# Side-chain swaps in a nanobody against a TlpA family reductase

The target was a TlpA family protein disulfide reductase from Porticoccus sp.

Target sequence: MTKIASLFFGCSVLLLSACADREPTYPLLGGGEIRFSELQGKVVFINYWAEWCKPCRTEMPELNEVQKTLGDKVRVLAVNFDGIQGDQLAQQAKAMGIEFSILTEDPRSQFGVMPSGALPETLVIDQRGRFQKVLLGPQTVSGLEQVVTSLADDMDYPSGPGPNQ

Starting nanobody, numbered sequentially rather than by an antibody scheme: EVQLVESGGGLVQAGGSLRLFCAASGFTFSSYVMAWLRQAPGKRREWVALITPYGKTYYADSVKDRFTISRDNAKNTVSLQMNSLKPEDTAIYFCARLTYEGPDLWGQGTQVTVSS

In silico complex, binder last:
Amino acid sequence: MTKIASLFFGCSVLLLSACADREPTYPLLGGGEIRFSELQGKVVFINYWAEWCKPCRTEMPELNEVQKTLGDKVRVLAVNFDGIQGDQLAQQAKAMGIEFSILTEDPRSQFGVMPSGALPETLVIDQRGRFQKVLLGPQTVSGLEQVVTSLADDMDYPSGPGPNQ
Amino acid sequence: EVQLVESGGGLVQAGGSLRLFCAASGFTFSSYVMAWLRQAPGKRREWVALITPYGKTYYADSVKDRFTISRDNAKNTVSLQMNSLKPEDTAIYFCARLTYEGPDLWGQGTQVTVSS
């Protein structure tokens, strides 16, 4: 037990130093970046939107509320489907009413998920960083709360092998 | 009046290349997401590649790094360069205009046949 604990402690130190070189990072609009390993412990919703997507507009208040009220359990991230950058991205995101974090690079390939061809599209990443499912169409607070609750129940009763995406 | 017309299909040996073209008319082409889809015999129609008005591209995993979608807004065309073709790429290829609900306009398609 003590020798195993020492190995894990040493591995944690190496993890802080070494994993930064190999793990992808994703820039945020307005500065900073994230690594998905830093989000473990939270359910992550990756929401794809575009300015021409009318139902994307209708869900933004719901997603804002989810981030505000469940922020200890969830992280909501926006990705622009058109791939716009800079001031244009900032202007469109403001016009859409997005109040949560916006990635400037698309993390989809890290999870091996193809676009559905429809928007809005929301990827669900569980608390262990595993891709779970795609939600199509506008989401609601109650719908996303139910997703969070169901994934918390699964953590109490693990349902399968570790991440393999 | 509003139409998409595909061309460039044909018979090609495995490992070969082919370039598909799609000519659009009757709508503001530069404002739309454009796509290529394909349908193999007995299969459902599937996405191959997408290109947004801003030039962002998306590819199905099965064609990534082999196919390249591009658009020319001045000529109202979208094209698909297909390299390293496999027999599994045999299908009718459709050019499509997309909305957030999916395709709302497509042509009659062009046949691509890859012989082994």

All structures and effects on binding were computed, and none was measured experimentally.

## 1. Leu50 to Val, Tyr54 to Pro

In the binder's CDR2, Leu50 grazed target Phe81 and Pro115, while Tyr54 lay against target Asp82 and Ile84 and hydrogen-bonded to Glu51. The swaps were predicted to weaken binding greatly, and no reliable complex emerged. Proline lacks tyrosine's reach and hydroxyl, but the shorter valine may also have contributed.

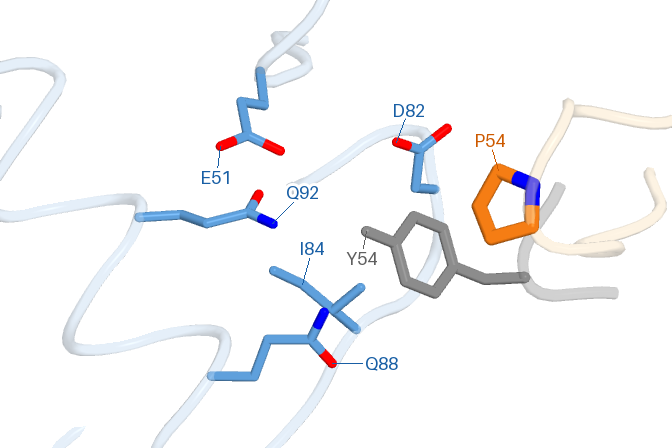
Binder Tyr54 to Pro near Glu51, Asp82 and Ile84, with the old side chain gray, the new one orange and target residues blue. These views use one predicted model apiece and draw its polar contacts as dashes; only those that persist from model to model count as bonds in the text.

## 2. Thr99 to Leu, Gly102 to Lys

Both CDR3 residues brushed target Gly117, and Thr99 also skimmed target Trp52. This design was a far poorer predicted binder and had no dependable placement on the target. The larger side chains may have crowded the loop.

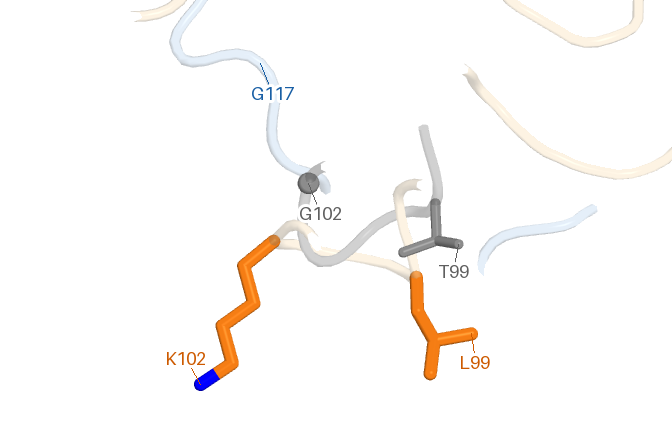
Binder Thr99 to Leu and Gly102 to Lys beside target Gly117.

## 3. Tyr54 to Phe

This swap removed only the hydroxyl through which binder Tyr54 bonded to target Glu51. It was predicted to diminish binding. The ring still met target Asp82 and Ile84, but the hydrogen bond was gone, suggesting that this position benefits from a polar tip.

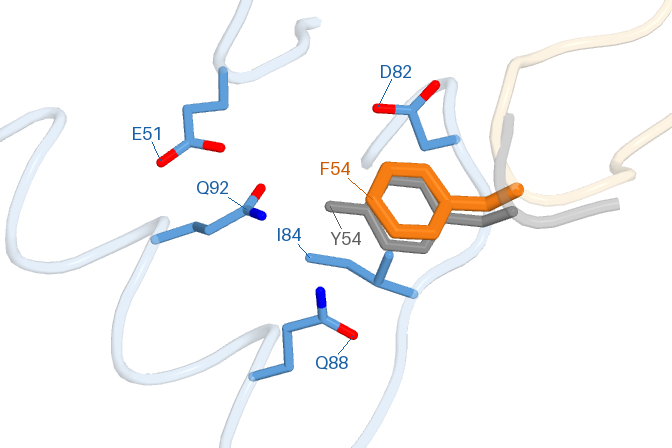
Binder Tyr54 to Phe near target Glu51, Asp82 and Ile84.

## 4. Leu50 to Met

Binder Leu50 made only glancing contact with target Phe81 and Pro115. Methionine was predicted to strengthen binding, and this design became the baseline. Met50 settled against target Pro115 and Gly117, probably because its flexible, unbranched chain reached a surface that leucine fitted loosely.

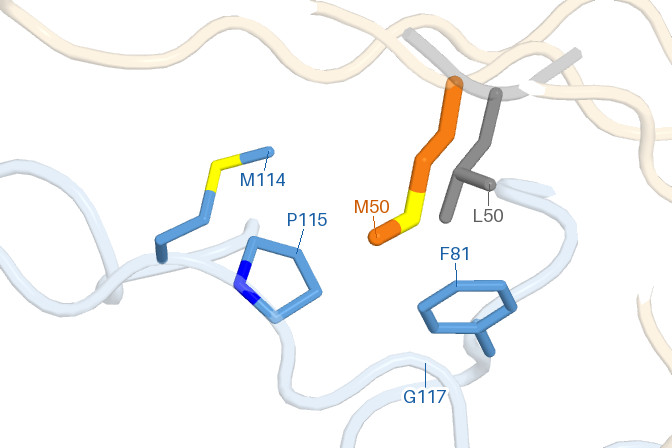
Binder Leu50 to Met among target Phe81, Met114, Pro115 and Gly117.

## 5. Glu101 to Lys

Glu101, in CDR3, lightly touched target Gly117 and Ala118. Reversing its charge left predicted binding essentially unchanged, and the baseline kept glutamate. Lysine made the same faint contacts, so charge seemed to matter little here.

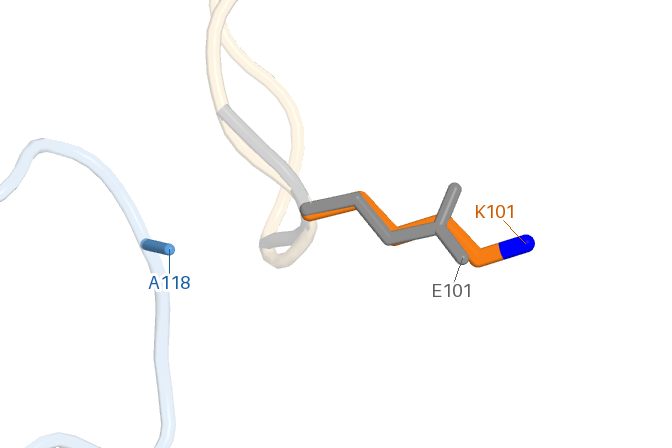
Binder Glu101 to Lys beside target Ala118.

## 6. Lys56 to Asn, Tyr59 to Ser

In CDR2, Lys56 rested on target Asp82 and Gly83, and Tyr59 just reached target Met114. The pair was predicted to boost binding, and both swaps entered the baseline. Asn56 kept lysine's contacts and added a hydrogen bond to the target's Phe81 backbone, while Ser59 made no lasting contact. Binder Leu98 also gained contact with target Gly117, as did binder Tyr100 with target Lys54. The new bond may have helped, although neither swap was tested alone.

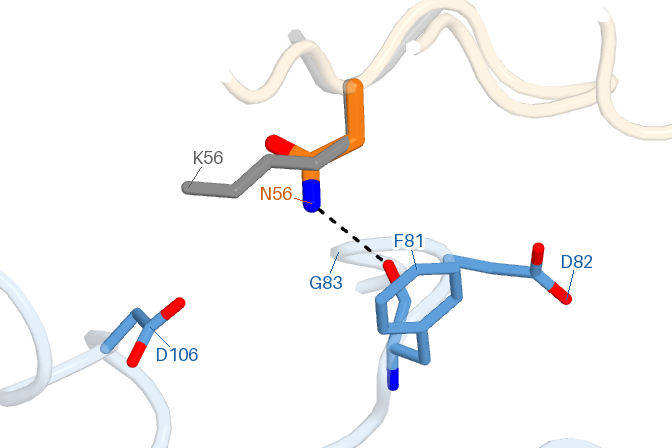
Binder Lys56 to Asn near target Phe81, Asp82, Gly83 and Asp106.

## 7. Pro53 to Ala, Tyr54 to Arg, Leu98 to Phe

Binder Pro53 grazed target Asp82, and Leu98 leaned on target Gly117. In this baseline, Tyr54 hydrogen-bonded to target Glu51 and Gln88 and covered Asp82 and Ile84. Together the swaps were predicted to diminish binding sharply.

Arg54 formed a salt bridge with target Glu51 but lost Ile84 and Gln88. Ala53 had no stable contact, and Phe98 stayed on target Gly117. Binder Tyr100 lost contact with target Cys53 and Lys54, and the hydrogen bond from framework Trp47 moved from the target's Ser116 backbone to Pro115. The salt bridge apparently could not offset these wider changes.

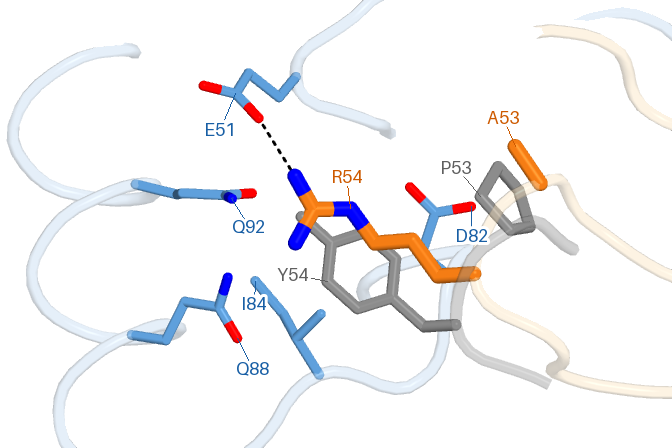
Binder Pro53 to Ala and Tyr54 to Arg near target Glu51, Asp82, Ile84 and Gln88.

## 8. Tyr100 to Asp

Tyr100, in CDR3, lay across target Trp52, Cys53, Lys54, Pro55 and Leu119, and its backbone hydrogen-bonded to that of Leu119. Aspartate gave a much poorer predicted binder. The backbone bond survived, but contact with target Trp52 and Lys54 did not, and binder Tyr54 lost its bond to target Gln88. A short, charged side chain probably could not cover this largely nonpolar patch.

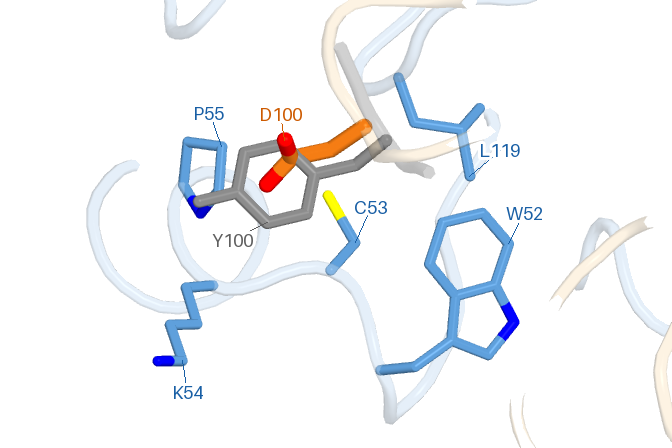
Binder Tyr100 to Asp against target Trp52, Cys53, Lys54, Pro55 and Leu119.

## 9. Met50 to Leu, Thr52 to Lys, Gly102 to Ser

Binder Met50 contacted target Pro115 and Gly117, Thr52 sat against target Phe81 and Asp82, and Gly102 skimmed target Gly117 and Ala118. The combination was predicted to weaken binding severely and yielded no trustworthy complex. It undid the gain of design 4, but leucine had been tolerated at the start, so added bulk at binder position 52 or 102 probably contributed.

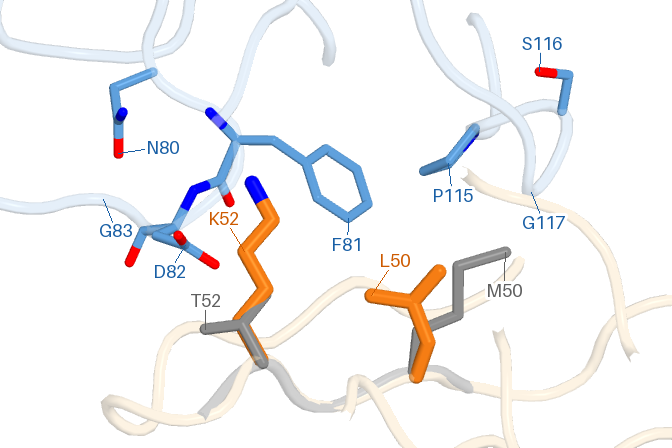
Binder Met50 to Leu and Thr52 to Lys, overlaid on the baseline's pose near target Phe81, Asp82, Pro115 and Gly117.

## 10. Met50 to Asn, Gly102 to Glu

These swaps replaced the binder's nonpolar contact with target Pro115 and Gly117, and its glycine beside target Gly117 and Ala118. The result was a far poorer predicted binder whose position was uncertain. Asparagine may have been too short and polar, or glutamate too large for a site close to the target backbone.

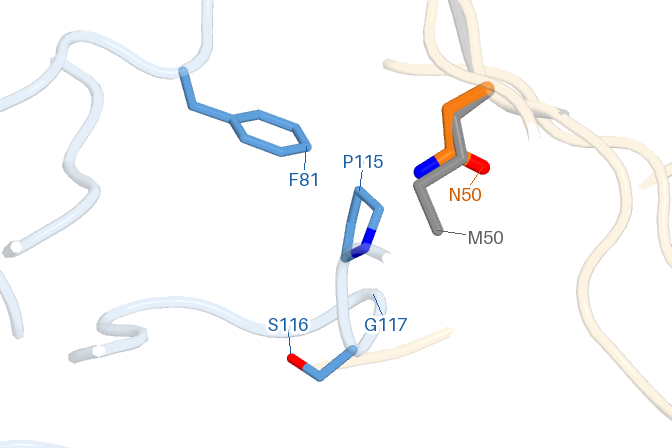
Binder Met50 to Asn, overlaid on the baseline's pose near target Phe81, Pro115, Ser116 and Gly117.

## 11. Asn56 to Tyr, Tyr100 to Met

Binder Asn56 bonded to the target's Phe81 backbone, and Tyr100 covered the target's Trp52 to Pro55 stretch and Leu119. The swaps were predicted to diminish binding greatly, with no credible binding mode. Methionine is nonpolar but lacks a flat ring, which may have mattered, as may the bulkier tyrosine at binder position 56.

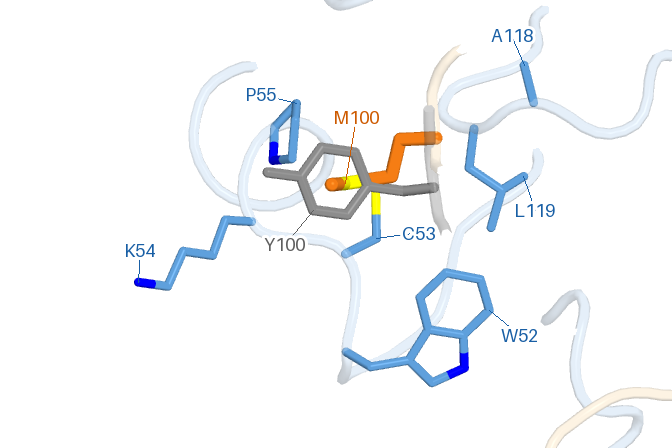
Binder Tyr100 to Met near target Trp52, Cys53, Lys54, Pro55 and Leu119.

## 12. Tyr100 to Asn

Here a neutral amide replaced the binder ring lying over target Trp52 to Pro55 and Leu119. Predicted binding weakened markedly. Asn100 kept target Pro55, Leu119 and the backbone bond but lost Trp52, Cys53 and Lys54. Binder Thr52 gained a hydrogen bond to target Asp82, while Tyr54 lost its bond to target Gln88. Taken with design 8, this pointed to the missing ring, more than charge, as the likely cause.

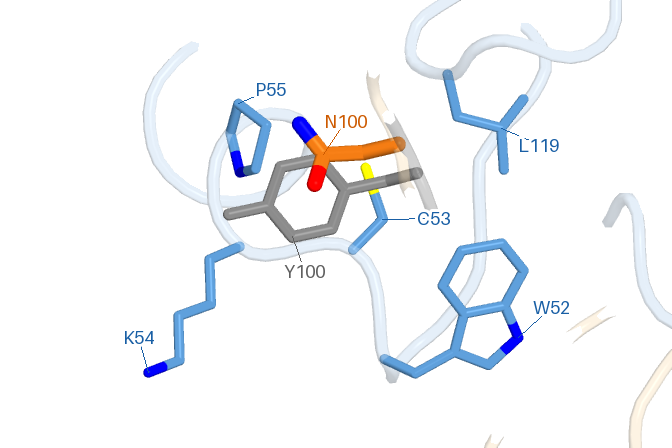
Binder Tyr100 to Asn against target Trp52, Cys53, Lys54, Pro55 and Leu119.

## 13. Leu98 to Tyr, Thr99 to Leu, Glu101 to Leu

In CDR3, Leu98 rested on target Gly117, Thr99 brushed target Trp52 and Gly117, and Glu101 grazed target Ala118. This design was a much poorer predicted binder. Tyr98 still met target Gly117, Leu99 had no persistent contact, and Leu101 only skimmed target Ala118, Leu119 and Gly137. Binder Trp47 slid from target Ser116 and Gly117 to Pro115. Its hydrogen bond had moved the same way in design 7, suggesting that a ring at binder position 98 may displace it.

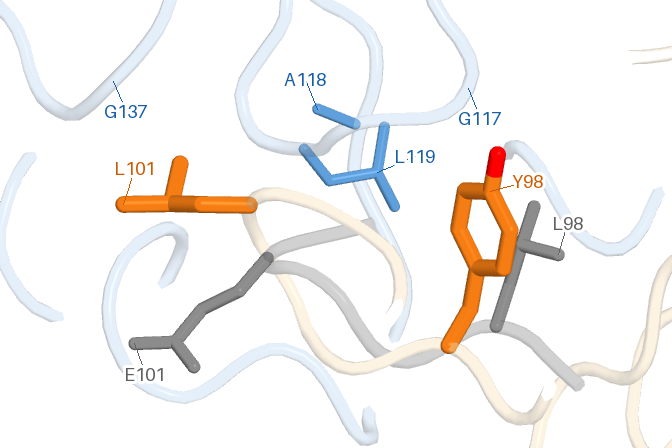
Binder Leu98 to Tyr and Glu101 to Leu near target Gly117, Ala118, Leu119 and Gly137.

## 14. Tyr54 to Thr, Leu98 to Ile

Binder Tyr54 engaged target Glu51, Asp82, Ile84 and Gln88, and Leu98 contacted target Gly117. The pair was predicted to weaken binding greatly, and no convincing complex formed. Threonine's hydroxyl probably could not reach as far as tyrosine's, though isoleucine's effect was not isolated.

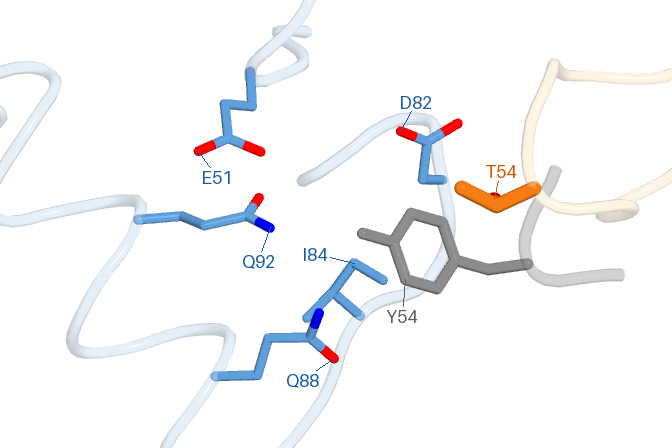
Binder Tyr54 to Thr near target Glu51, Asp82, Ile84 and Gln88.

## 15. Thr52 to Trp, Tyr100 to Met

Binder Thr52 fitted against target Phe81 and Asp82, and Tyr100 spanned target Trp52 to Pro55 and Leu119. The swaps gave a far poorer predicted binder that could not be placed reliably. Crowding by the new tryptophan and loss of the tyrosine ring were both plausible causes.

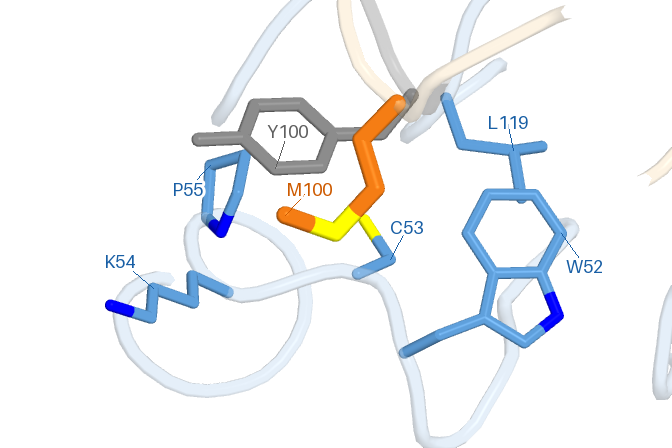
Binder Tyr100 to Met, overlaid on the baseline's pose near target Trp52, Cys53, Lys54, Pro55 and Leu119.

## 16. Val33 to Pro, Pro53 to Met, Asn56 to Lys

Val33, in CDR1, contacted target Trp52 and Phe81. Binder Pro53 grazed target Asp82, and Asn56 lay on Asp82 and Gly83 while bonding to the target's Phe81 backbone. These swaps were predicted to strengthen binding, and all were kept.

Pro33 and Met53 both pressed against target Trp52. The restored Lys56 gave up the Phe81 bond but formed a salt bridge with target Asp106, and binder Gly102 gained a backbone hydrogen bond to target Gly117. These gains presumably outweighed the loss of binder Tyr54's bond to target Glu51 and of Leu98's contact with target Gly117. No single swap could be credited.

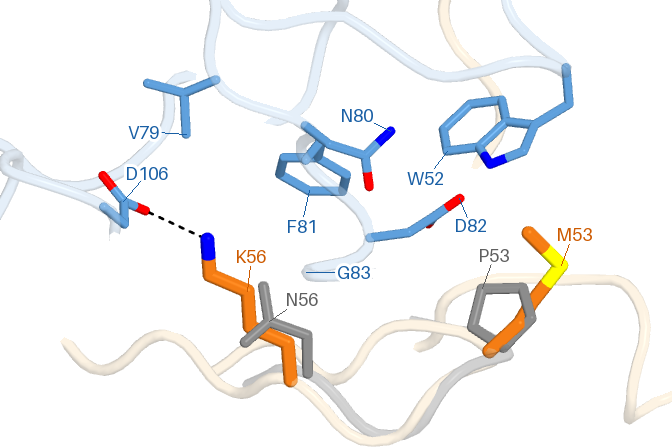
Binder Pro53 to Met and Asn56 to Lys near target Trp52, Phe81, Asp82, Gly83 and Asp106.

## What the predictions favored

Design 16 was the best overall and a far better predicted binder than the start, with a confidently modelled interface. It differed from the start by Pro33, Met50, Met53 and Ser59.

Final sequence: EVQLVESGGGLVQAGGSLRLFCAASGFTFSSYPMAWLRQAPGKRREWVAMITMYGKTYSADSVKDRFTISRDNAKNTVSLQMNSLKPEDTAIYFCARLTYEGPDLWGQGTQVTVSS

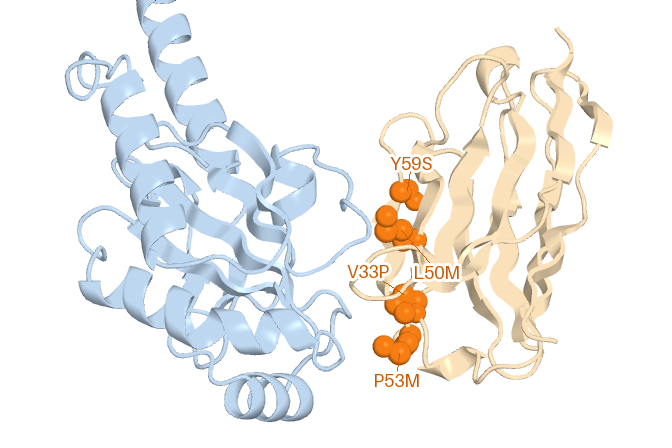
The final complex, with the target pale blue, the binder pale orange and side chains that differ from the start as orange spheres.

The predictions favored tyrosine at binder position 100, covering target Trp52 to Pro55, with nonpolar residues at binder positions 33 and 53 also meeting target Trp52. Along the target's Phe81 to Gln88 stretch, they favored a small Thr52 and a Tyr54 with both ring and hydroxyl. Binder position 56 accepted asparagine bonding to the target backbone or lysine pairing with target Asp106. The target's Met114 to Gly117 loop suited a flexible Met50 and a backbone-bonding Gly102, alongside binder Trp47 and Tyr58, which were never varied.

The clearest changes to avoid were short polar residues at binder position 100 and loss of the Tyr54 hydroxyl. Larger side chains at binder positions 52, 99 and 102, and rings at 98, were also disfavored, although these were tested only alongside other swaps.